# Reading a Binder Against a VapC45 PIN-like Domain

## The surface to cover

We begin with the target, the VapC45 PIN-like domain-containing protein from Alphaproteobacteria, and with the patch of it that the binder covers. One side of the patch is a helix running from Leu64 to Gln75, with greasy residues such as Leu64, Pro67, Leu70 and Ala71 set among the charges of Arg65 and Lys72. Beside it lies a strand, Arg131 to Val134. Beyond that are a basic loop around Arg136 and Arg137 and a helical stretch carrying Trp142, Lys145 and Arg146.

Target sequence: MNIIGDEHVSPKIVRAVREIALRRTWTLEHVIGSAYRSRPDEDWIAAFAHAGGHVFLSADRDMLRRPTLLAKISQLDLIGIYLPAQWAEARKQYQAAHILYWWPEIERVIETCQKGTAWIVPKGLGSGELRLHVERRGNNAWQQKRQG

The binder is a small helical protein of 76 residues. Its helix 3 runs through the middle of the interface, helix 2 lies along the target's Arg65 side, and helix 4 reaches Trp142.

Starting binder sequence: MTLKEELIEFFEYLGDEKAEEFAEEIVNSLEEAKEEGMDLEFIASNIAAYHYNVEGMPEPNAGELYQILIRAIKAQ

This is the structural model for those sequences.
Amino acid sequence: MNIIGDEHVSPKIVRAVREIALRRTWTLEHVIGSAYRSRPDEDWIAAFAHAGGHVFLSADRDMLRRPTLLAKISQLDLIGIYLPAQWAEARKQYQAAHILYWWPEIERVIETCQKGTAWIVPKGLGSGELRLHVERRGNNAWQQKRQG
Amino acid sequence: MTLKEELIEFFEYLGDEKAEEFAEEIVNSLEEAKEEGMDLEFIASNIAAYHYNVEGMPEPNAGELYQILIRAIKAQ
């Protein structure tokens, strides 16, 4: 699996994951140190996918608020992994502890999920699972219910 | 009633102080998706997911939001 982290995940955190937790047959790169630097999101994400990229790792809270961009990422068959809101504003020690704690579960989801899905990493360091945010087809997550 | 007006009423009923902001964003996102030939039902599901997962909207209300959008999409 070829993974890229956006500019909201610091290069130091990317190195920590690469050195400590990343599966040896997988790659983790960072947008800042790549040919994708300074390009609009739609452009560099598409270029990454077309170059054989598989996974987009983001700490950008605004990405989840842009449904057309999320849909384009899904249509590229990319798997989206999104760190929780305000994660990028936390201390670096917390960022490192949090992403390393969840990284085995992140890899498990990447291996087992359908391409084109998006997942949110839990905010805390407790029990839990990654939450499916975007289903490839949109499905029964929003079953018809009435609330009076 | 327009979709925007219906969404404003929906968000205001829930006590959301950003009702007009969210309603306008949703309408603009659907218009953009329509112009680009995207799957509008998929866009609606992504919108509902945002309000549930990020804004903390209760699940039944996010489902109602989704149904409002689906009805508007199918009425076109």

Every structure and every outcome here is computed; nothing has been measured at the bench.

In each round, substitutions are made on the baseline, the best design so far. The starting binder is the first baseline.

## Around the target's Arg65 and Trp142

The first round is E32S/M38V/Y50L: by prediction, a much worse binder. The baseline stays. In the baseline, Glu32 hydrogen-bonds to the target's Thr68, and Ser32 all but loses that residue. Val38 keeps Lys72 but gives up Thr68, while Leu50 still covers Leu64 and Arg65, as Tyr50 does. The salt bridge from binder Glu21 to Arg65 also disappears. Lost polar contacts probably contribute, but three substitutions arrive together, so none can be singled out.

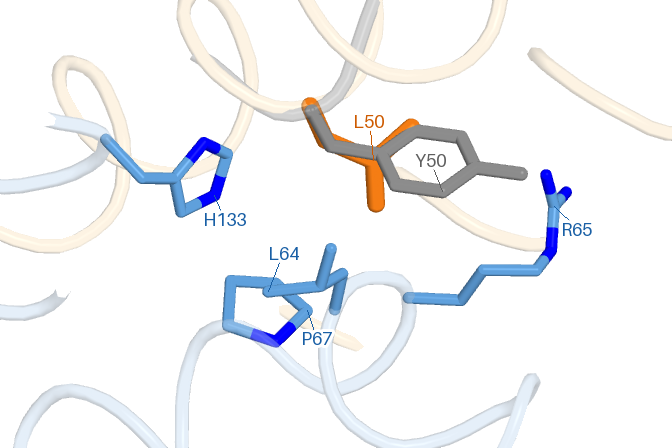
Close-up of Y50L, with the old side chain gray, the new one orange, and the target's Leu64, Arg65, Pro67 and His133 blue. These views use one predicted model apiece and draw its polar contacts as dashes; a bond that most other predictions lack is treated as absent in the text.

Next comes E21W/N46W/Y52L, and the predicted binding call is unchanged relative to the baseline, which stays. Trp21 gives up the salt bridge to the target's Arg65, and Leu52 lets go of Trp142. Trp46, though, spreads from Pro67 onto Leu70, Ala71, Ala118, His133 and Val134. The large aromatic contact may offset the losses, though the combination cannot prove it.

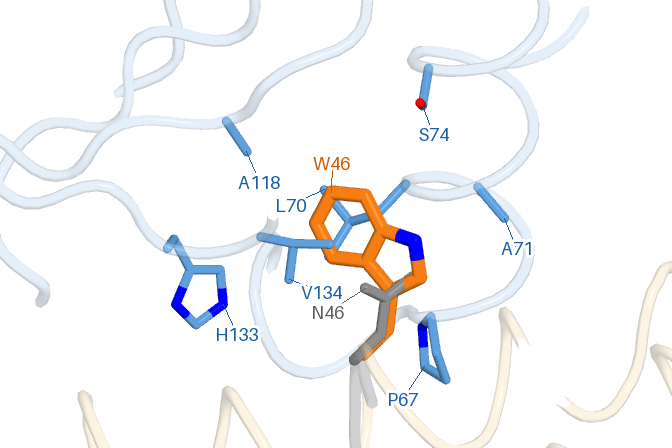
Close-up of N46W with the target's Pro67, Leu70, Ala71, Ser74, Ala118, His133 and Val134.

For binding to the target, E32D/Y52S/P60N is predicted to be neutral, so the baseline is kept. Asp32 no longer reaches Thr68, presumably because its side chain is shorter than that of Glu. Ser52 still touches Trp142, and position 60 has no lasting contact before or after. Elsewhere, binder Asp39 now meets the target's Arg137. In this setting, losing the Thr68 contact is tolerated.

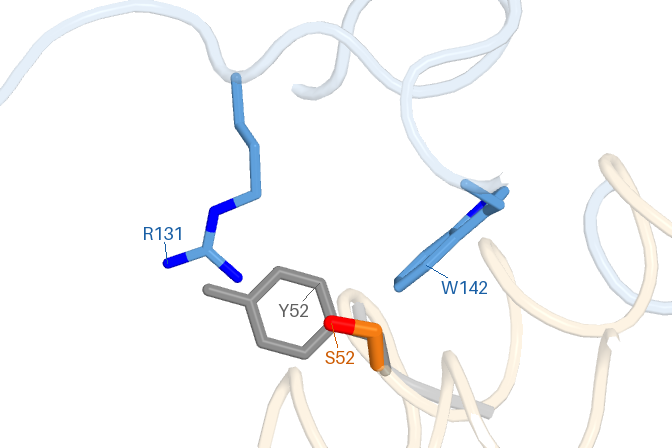
Close-up of Y52S with the target's Arg131 and Trp142.

## The strand at His133

Now a single substitution in the middle of helix 3. N53Q is expected to weaken the complex with the target, and the baseline stands. Asn53 rests against Ile120, Arg131 and His133, and hydrogen-bonds to the last two. Gln53 keeps a hydrogen bond to Arg131 and gains one to the backbone of Leu132, but it leaves Ile120 and no longer bonds to His133. The likely reason is size: the longer side chain fits this spot less well.

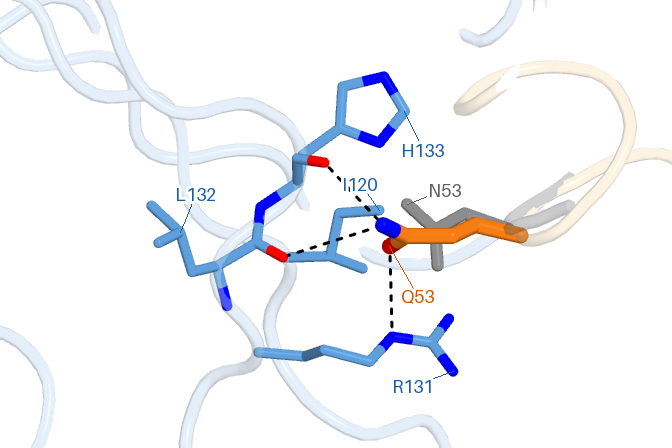
Close-up of N53Q with the target's Ile120, Arg131, Leu132 and His133.

One turn earlier on the same helix sits Ala49. A49E: predicted, a worse binder, and the baseline does not move. Ala49 is a small residue against the target's His133. Glu49 keeps that contact, adds Trp142 and even hydrogen-bonds to it. On paper that is a gain, so the contacts do not account for the result. A bulky, charged side chain may simply cost more here than it returns.

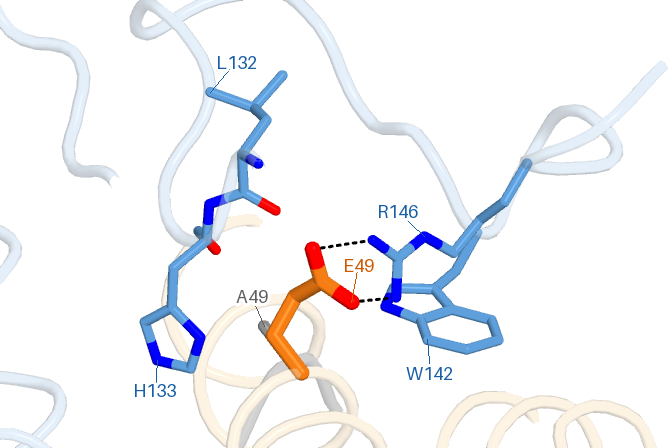
Close-up of A49E with the target's Leu132, His133, Trp142 and Arg146.

## Helix 4 beside Trp142

We move to helix 4 and Y66F, where the predicted binding call is unchanged relative to the baseline. The baseline remains as it was. Tyr66 lies against the target's Trp142; Phe66 does the same and also touches Asn140. The aromatic ring survives the swap and only the hydroxyl goes, which plausibly explains why so little happens.

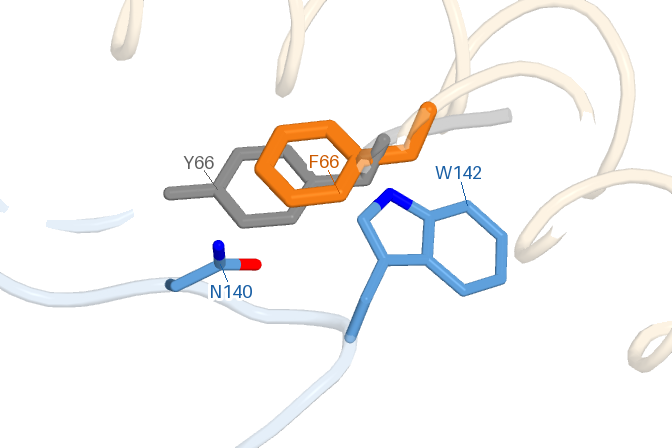
Close-up of Y66F with the target's Asn140 and Trp142.

Farther along the helix, for binding to the target, K74R is predicted to be neutral, and the baseline is retained. Neither Lys74 nor Arg74 makes a lasting contact with the target, and both carry a positive charge. A quiet result is what we would expect from a like-for-like swap at the edge.

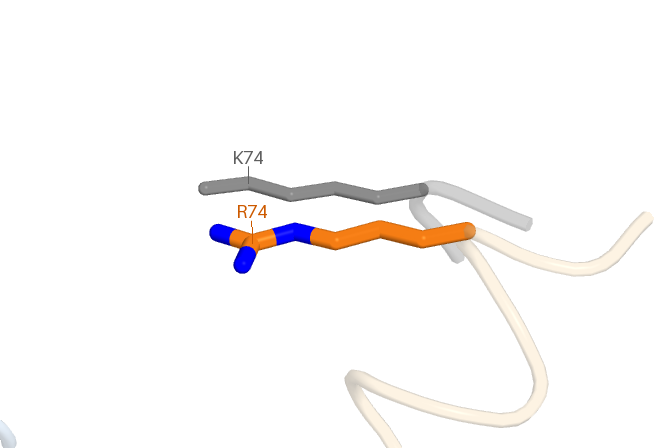
Close-up of K74R, where no target residue is close enough to be drawn.

Y52F/N61S/Q67E is expected to leave the complex with the target unchanged, and the baseline carries on. Phe52 keeps Tyr52's place against Trp142. Position 61 touches nothing steadily in either version. Glu67 swaps a glancing approach to Trp142 for contact with the target's Arg146, a residue of opposite charge. If that helps at all, the help is too small to show in the combined result.

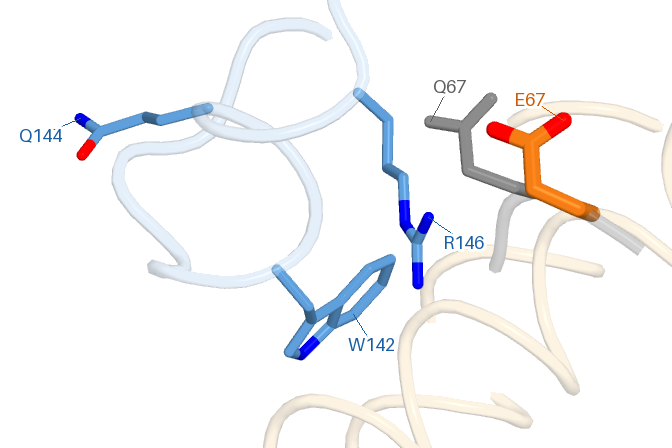
Close-up of Q67E with the target's Trp142, Gln144 and Arg146.

## From Arg65 across to the strand

This round returns to helix 2 and to position 49. E21L/E32S/A49G: a much worse binder, by prediction, so the baseline is unchanged. Leu21 cannot form Glu21's salt bridge with the target's Arg65, Ser32 loses Thr68 altogether, and Gly49 only grazes His133. Three contacts shrink at once, which fits the large drop. Earlier mixed rounds lost the contacts of Glu21 or Glu32 without a predicted penalty, so neither loss alone need be decisive.

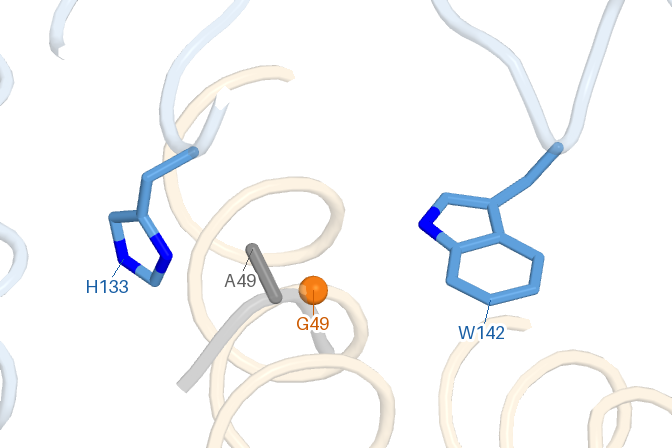
Close-up of A49G with the target's His133 and Trp142.

At position 42, F42Y brings a predicted binding call of unchanged relative to the baseline, which stays in place. Phe42 sits among the target's Ala71, Ser74, Val134, Arg136 and Arg137. Tyr42 keeps most of that company, leaves Arg136, and adds hydrogen bonds to Ser74 and to the backbone of Glu135. The ring is still there, and the new polar contacts seem roughly to balance what is lost.

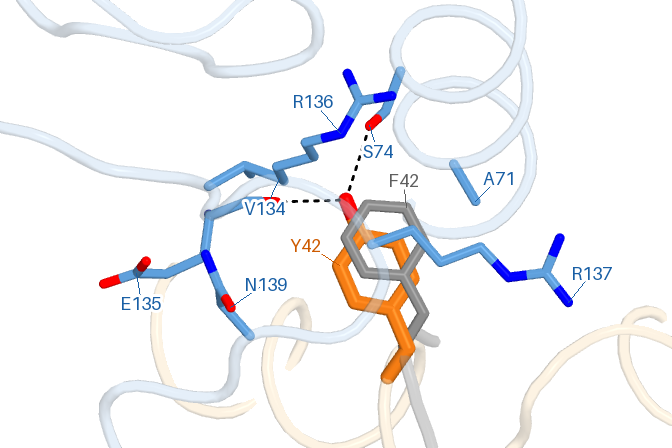
Close-up of F42Y with the target's Ala71, Ser74, Val134, Glu135, Arg136, Arg137 and Asn139.

For binding to the target, A48V/N53D/K74R is predicted to be beneficial. All three substitutions are carried forward, and this design becomes the new baseline. Asp53 keeps Asn53's neighbors, Ile120, Arg131 and His133, and now forms a salt bridge with Arg131. Val48 remains against Trp142 with a slightly larger greasy side chain, and Arg74 still contacts nothing. The added negative charge facing an arginine is a plausible source of the gain. K74R was neutral by itself, but A48V and N53D are not separated here.

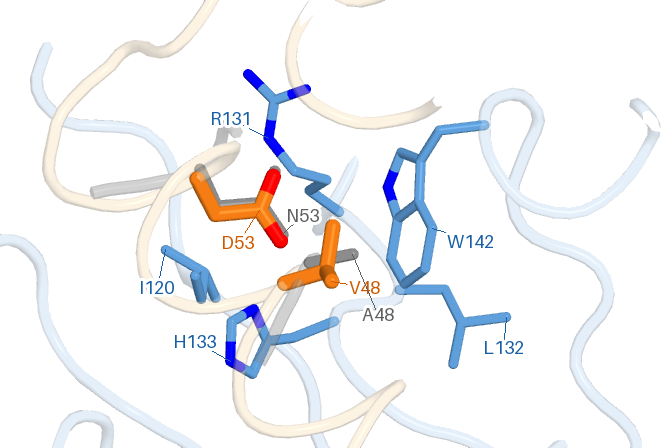
Close-up of N53D and A48V with the target's Ile120, Arg131, Leu132, His133 and Trp142.

## The loop before Trp142, and the strand again

From the new baseline, S45E is expected to weaken the complex with the target, so the baseline holds. Ser45 is a small residue resting on Trp142. Glu45 touches Arg137, Trp142 and Gln143, and hydrogen-bonds to Gln143 and to the backbone of Gly138. Phe42, meanwhile, loses Arg136. The contact list grows while the prediction falls, so the contacts leave this result unexplained.

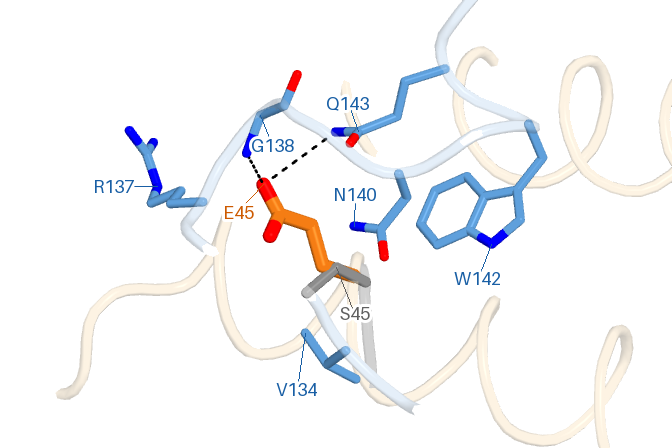
Close-up of S45E with the target's Val134, Arg137, Gly138, Asn140, Trp142 and Gln143.

K18E/E36K/D53N: predicted, a worse binder, and the baseline stays. Position 53 goes back to Asn, which hydrogen-bonds to His133 but has no salt bridge with Arg131. Lys36 gives up Glu36's salt bridge with the target's Lys72 and pairs with Glu42 instead. Glu18 makes no lasting contact, where Lys18 sat near the similarly charged Arg65. Losing the charge pair at Arg131 probably matters, but the blame is shared among three substitutions.

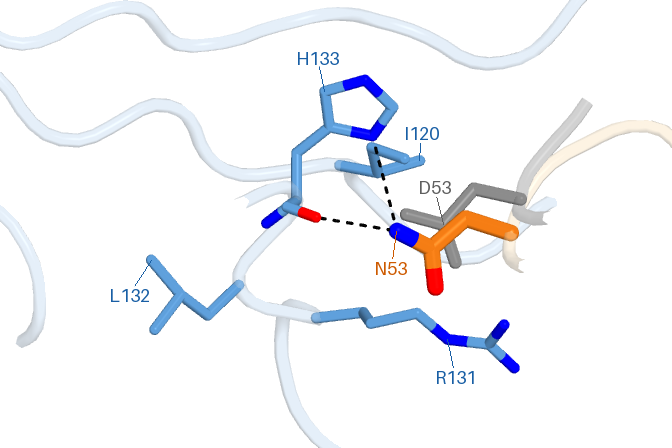
Close-up of D53N with the target's Ile120, Arg131, Leu132 and His133.

With D53E/G63R/Y66F, the predicted binding call is strongly weakened relative to the baseline, which is kept. Glu53 has the same charge as Asp53 but is longer, and it holds only His133, losing both Ile120 and the salt bridge with Arg131. Arg63 now lies against Trp142, and Phe66 keeps Tyr66's contacts with Trp142 and Gln143. The extra length at position 53 is a likely contributor, though G63R is never tested apart from it.

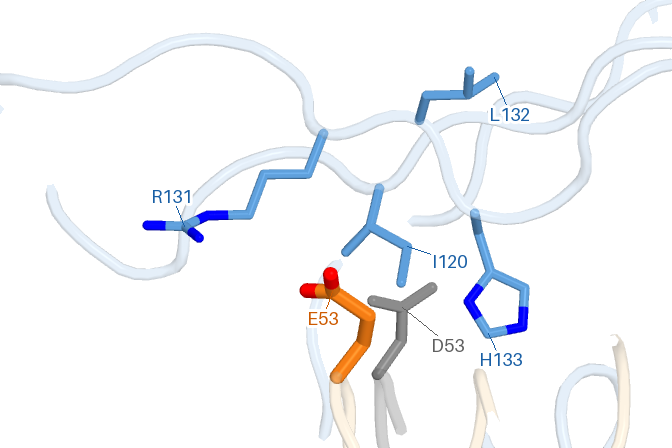
Close-up of D53E with the target's Ile120, Arg131, Leu132 and His133.

## Along the helix from Leu64 to Ala71

For binding to the target, Y50S is predicted to be strongly detrimental, and the baseline remains. Tyr50 covers the target's Leu64 and Arg65. Ser50 keeps only a hydrogen bond to the backbone of Leu64. Binder Glu55 picks up a salt bridge with Arg65, but Glu21 loses its own. This is a single substitution, so the drop belongs to it, and the lost aromatic bulk is the natural suspect.

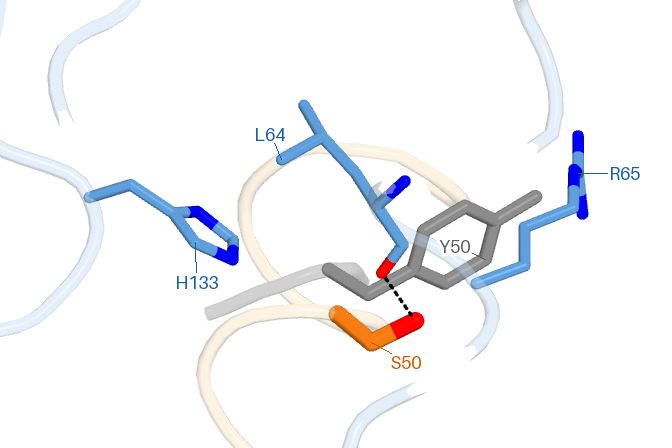
Close-up of Y50S with the target's Leu64, Arg65 and His133.

E25D is expected to weaken the complex with the target, and the baseline is not replaced. Asp25 keeps the negative charge and the salt bridge with Arg65. Away from the site, Phe42 loses Arg136 and Tyr66 gains a hydrogen bond to Asn140. Nothing in these contacts clearly explains the decline; the shorter side chain may hold Arg65 less comfortably.

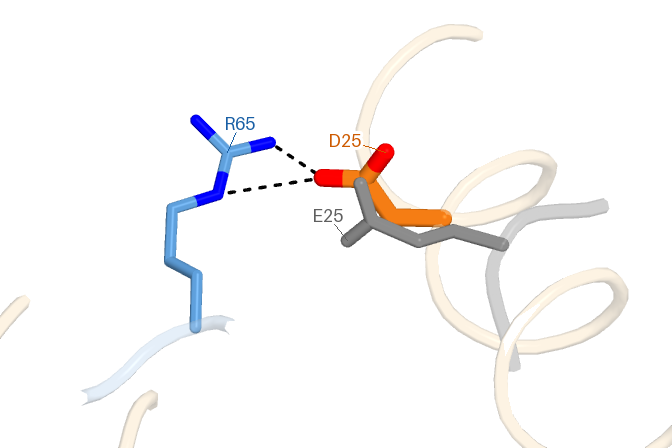
Close-up of E25D with the target's Arg65.

Back at position 46, N46I: a better binder, by prediction. The substitution is carried forward and the baseline is updated. Asn46 touches Pro67 and Val134 and hydrogen-bonds to the backbone of Pro67. Ile46 gives up that bond but reaches Leu70 and Ala71 as well. Among these mostly greasy neighbors, a greasy side chain is probably the better match, and here the gain belongs to one substitution.

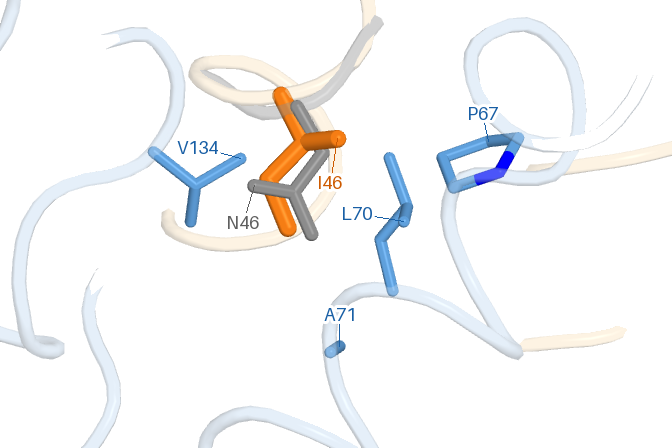
Close-up of N46I with the target's Pro67, Leu70, Ala71 and Val134.

The last round is S29D, and its predicted binding call is unchanged relative to the baseline. Ser29 and Asp29 both rest against the target's Pro67. The added charge finds no partner there, which fits a neutral outcome.

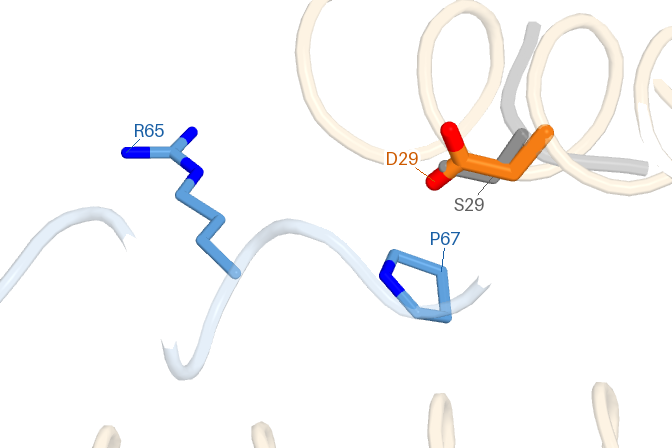
Close-up of S29D with the target's Arg65 and Pro67.

The best design overall is therefore the baseline from the N46I round. It carries N46I/A48V/N53D/K74R relative to the start, and is predicted to be a far better binder than the starting design.

Final binder sequence: MTLKEELIEFFEYLGDEKAEEFAEEIVNSLEEAKEEGMDLEFIASIIVAYHYDVEGMPEPNAGELYQILIRAIRAQ

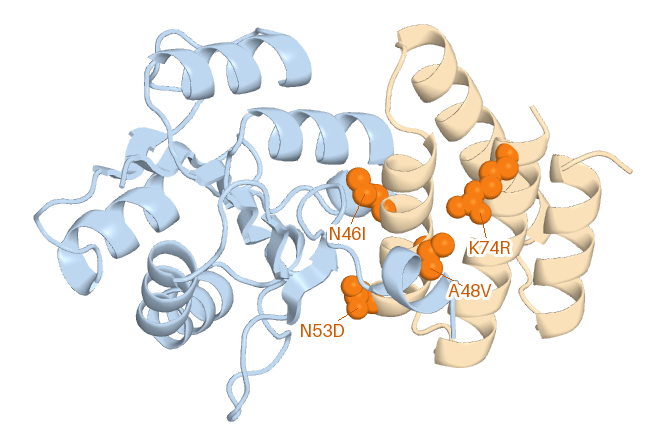
The whole final complex, with the target pale blue, the binder pale orange, and the side chains that differ from the start shown as orange spheres.

## What this target wants from a binder

The predictions favor a helix 3 that matches the target residue by residue. Position 46 wants a greasy side chain over Pro67, Leu70, Ala71 and Val134: Ile gives a clear predicted gain, while Trp is only seen in a neutral mixture. Position 50 wants bulk over Leu64 and Arg65, and cutting it down to Ser is costly.

Position 53 favors a short side chain, and Asp looks best beside Arg131 and His133. Gln is worse on its own, and Glu appears in a much worse combination. The case for Asp over Asn is consistent but rests on mixed rounds. Positions 45 and 49 are best left small, since Glu weakens the prediction at each.

On helix 2, Glu25 is worth keeping for Arg65, as even Asp is predicted to be worse. Glu21 and Glu32 are less certain: replacing them accompanies both large losses and neutral results, always in company. Near Trp142, positions 52 and 66 are forgiving, and position 74 matters little.

What to avoid, then, is extra length at position 53, a large charged side chain at 45 or 49, and the loss of bulk at 50. A longer list of contacts is no guarantee either: A49E and S45E both add contacts, and both are predicted to bind less well.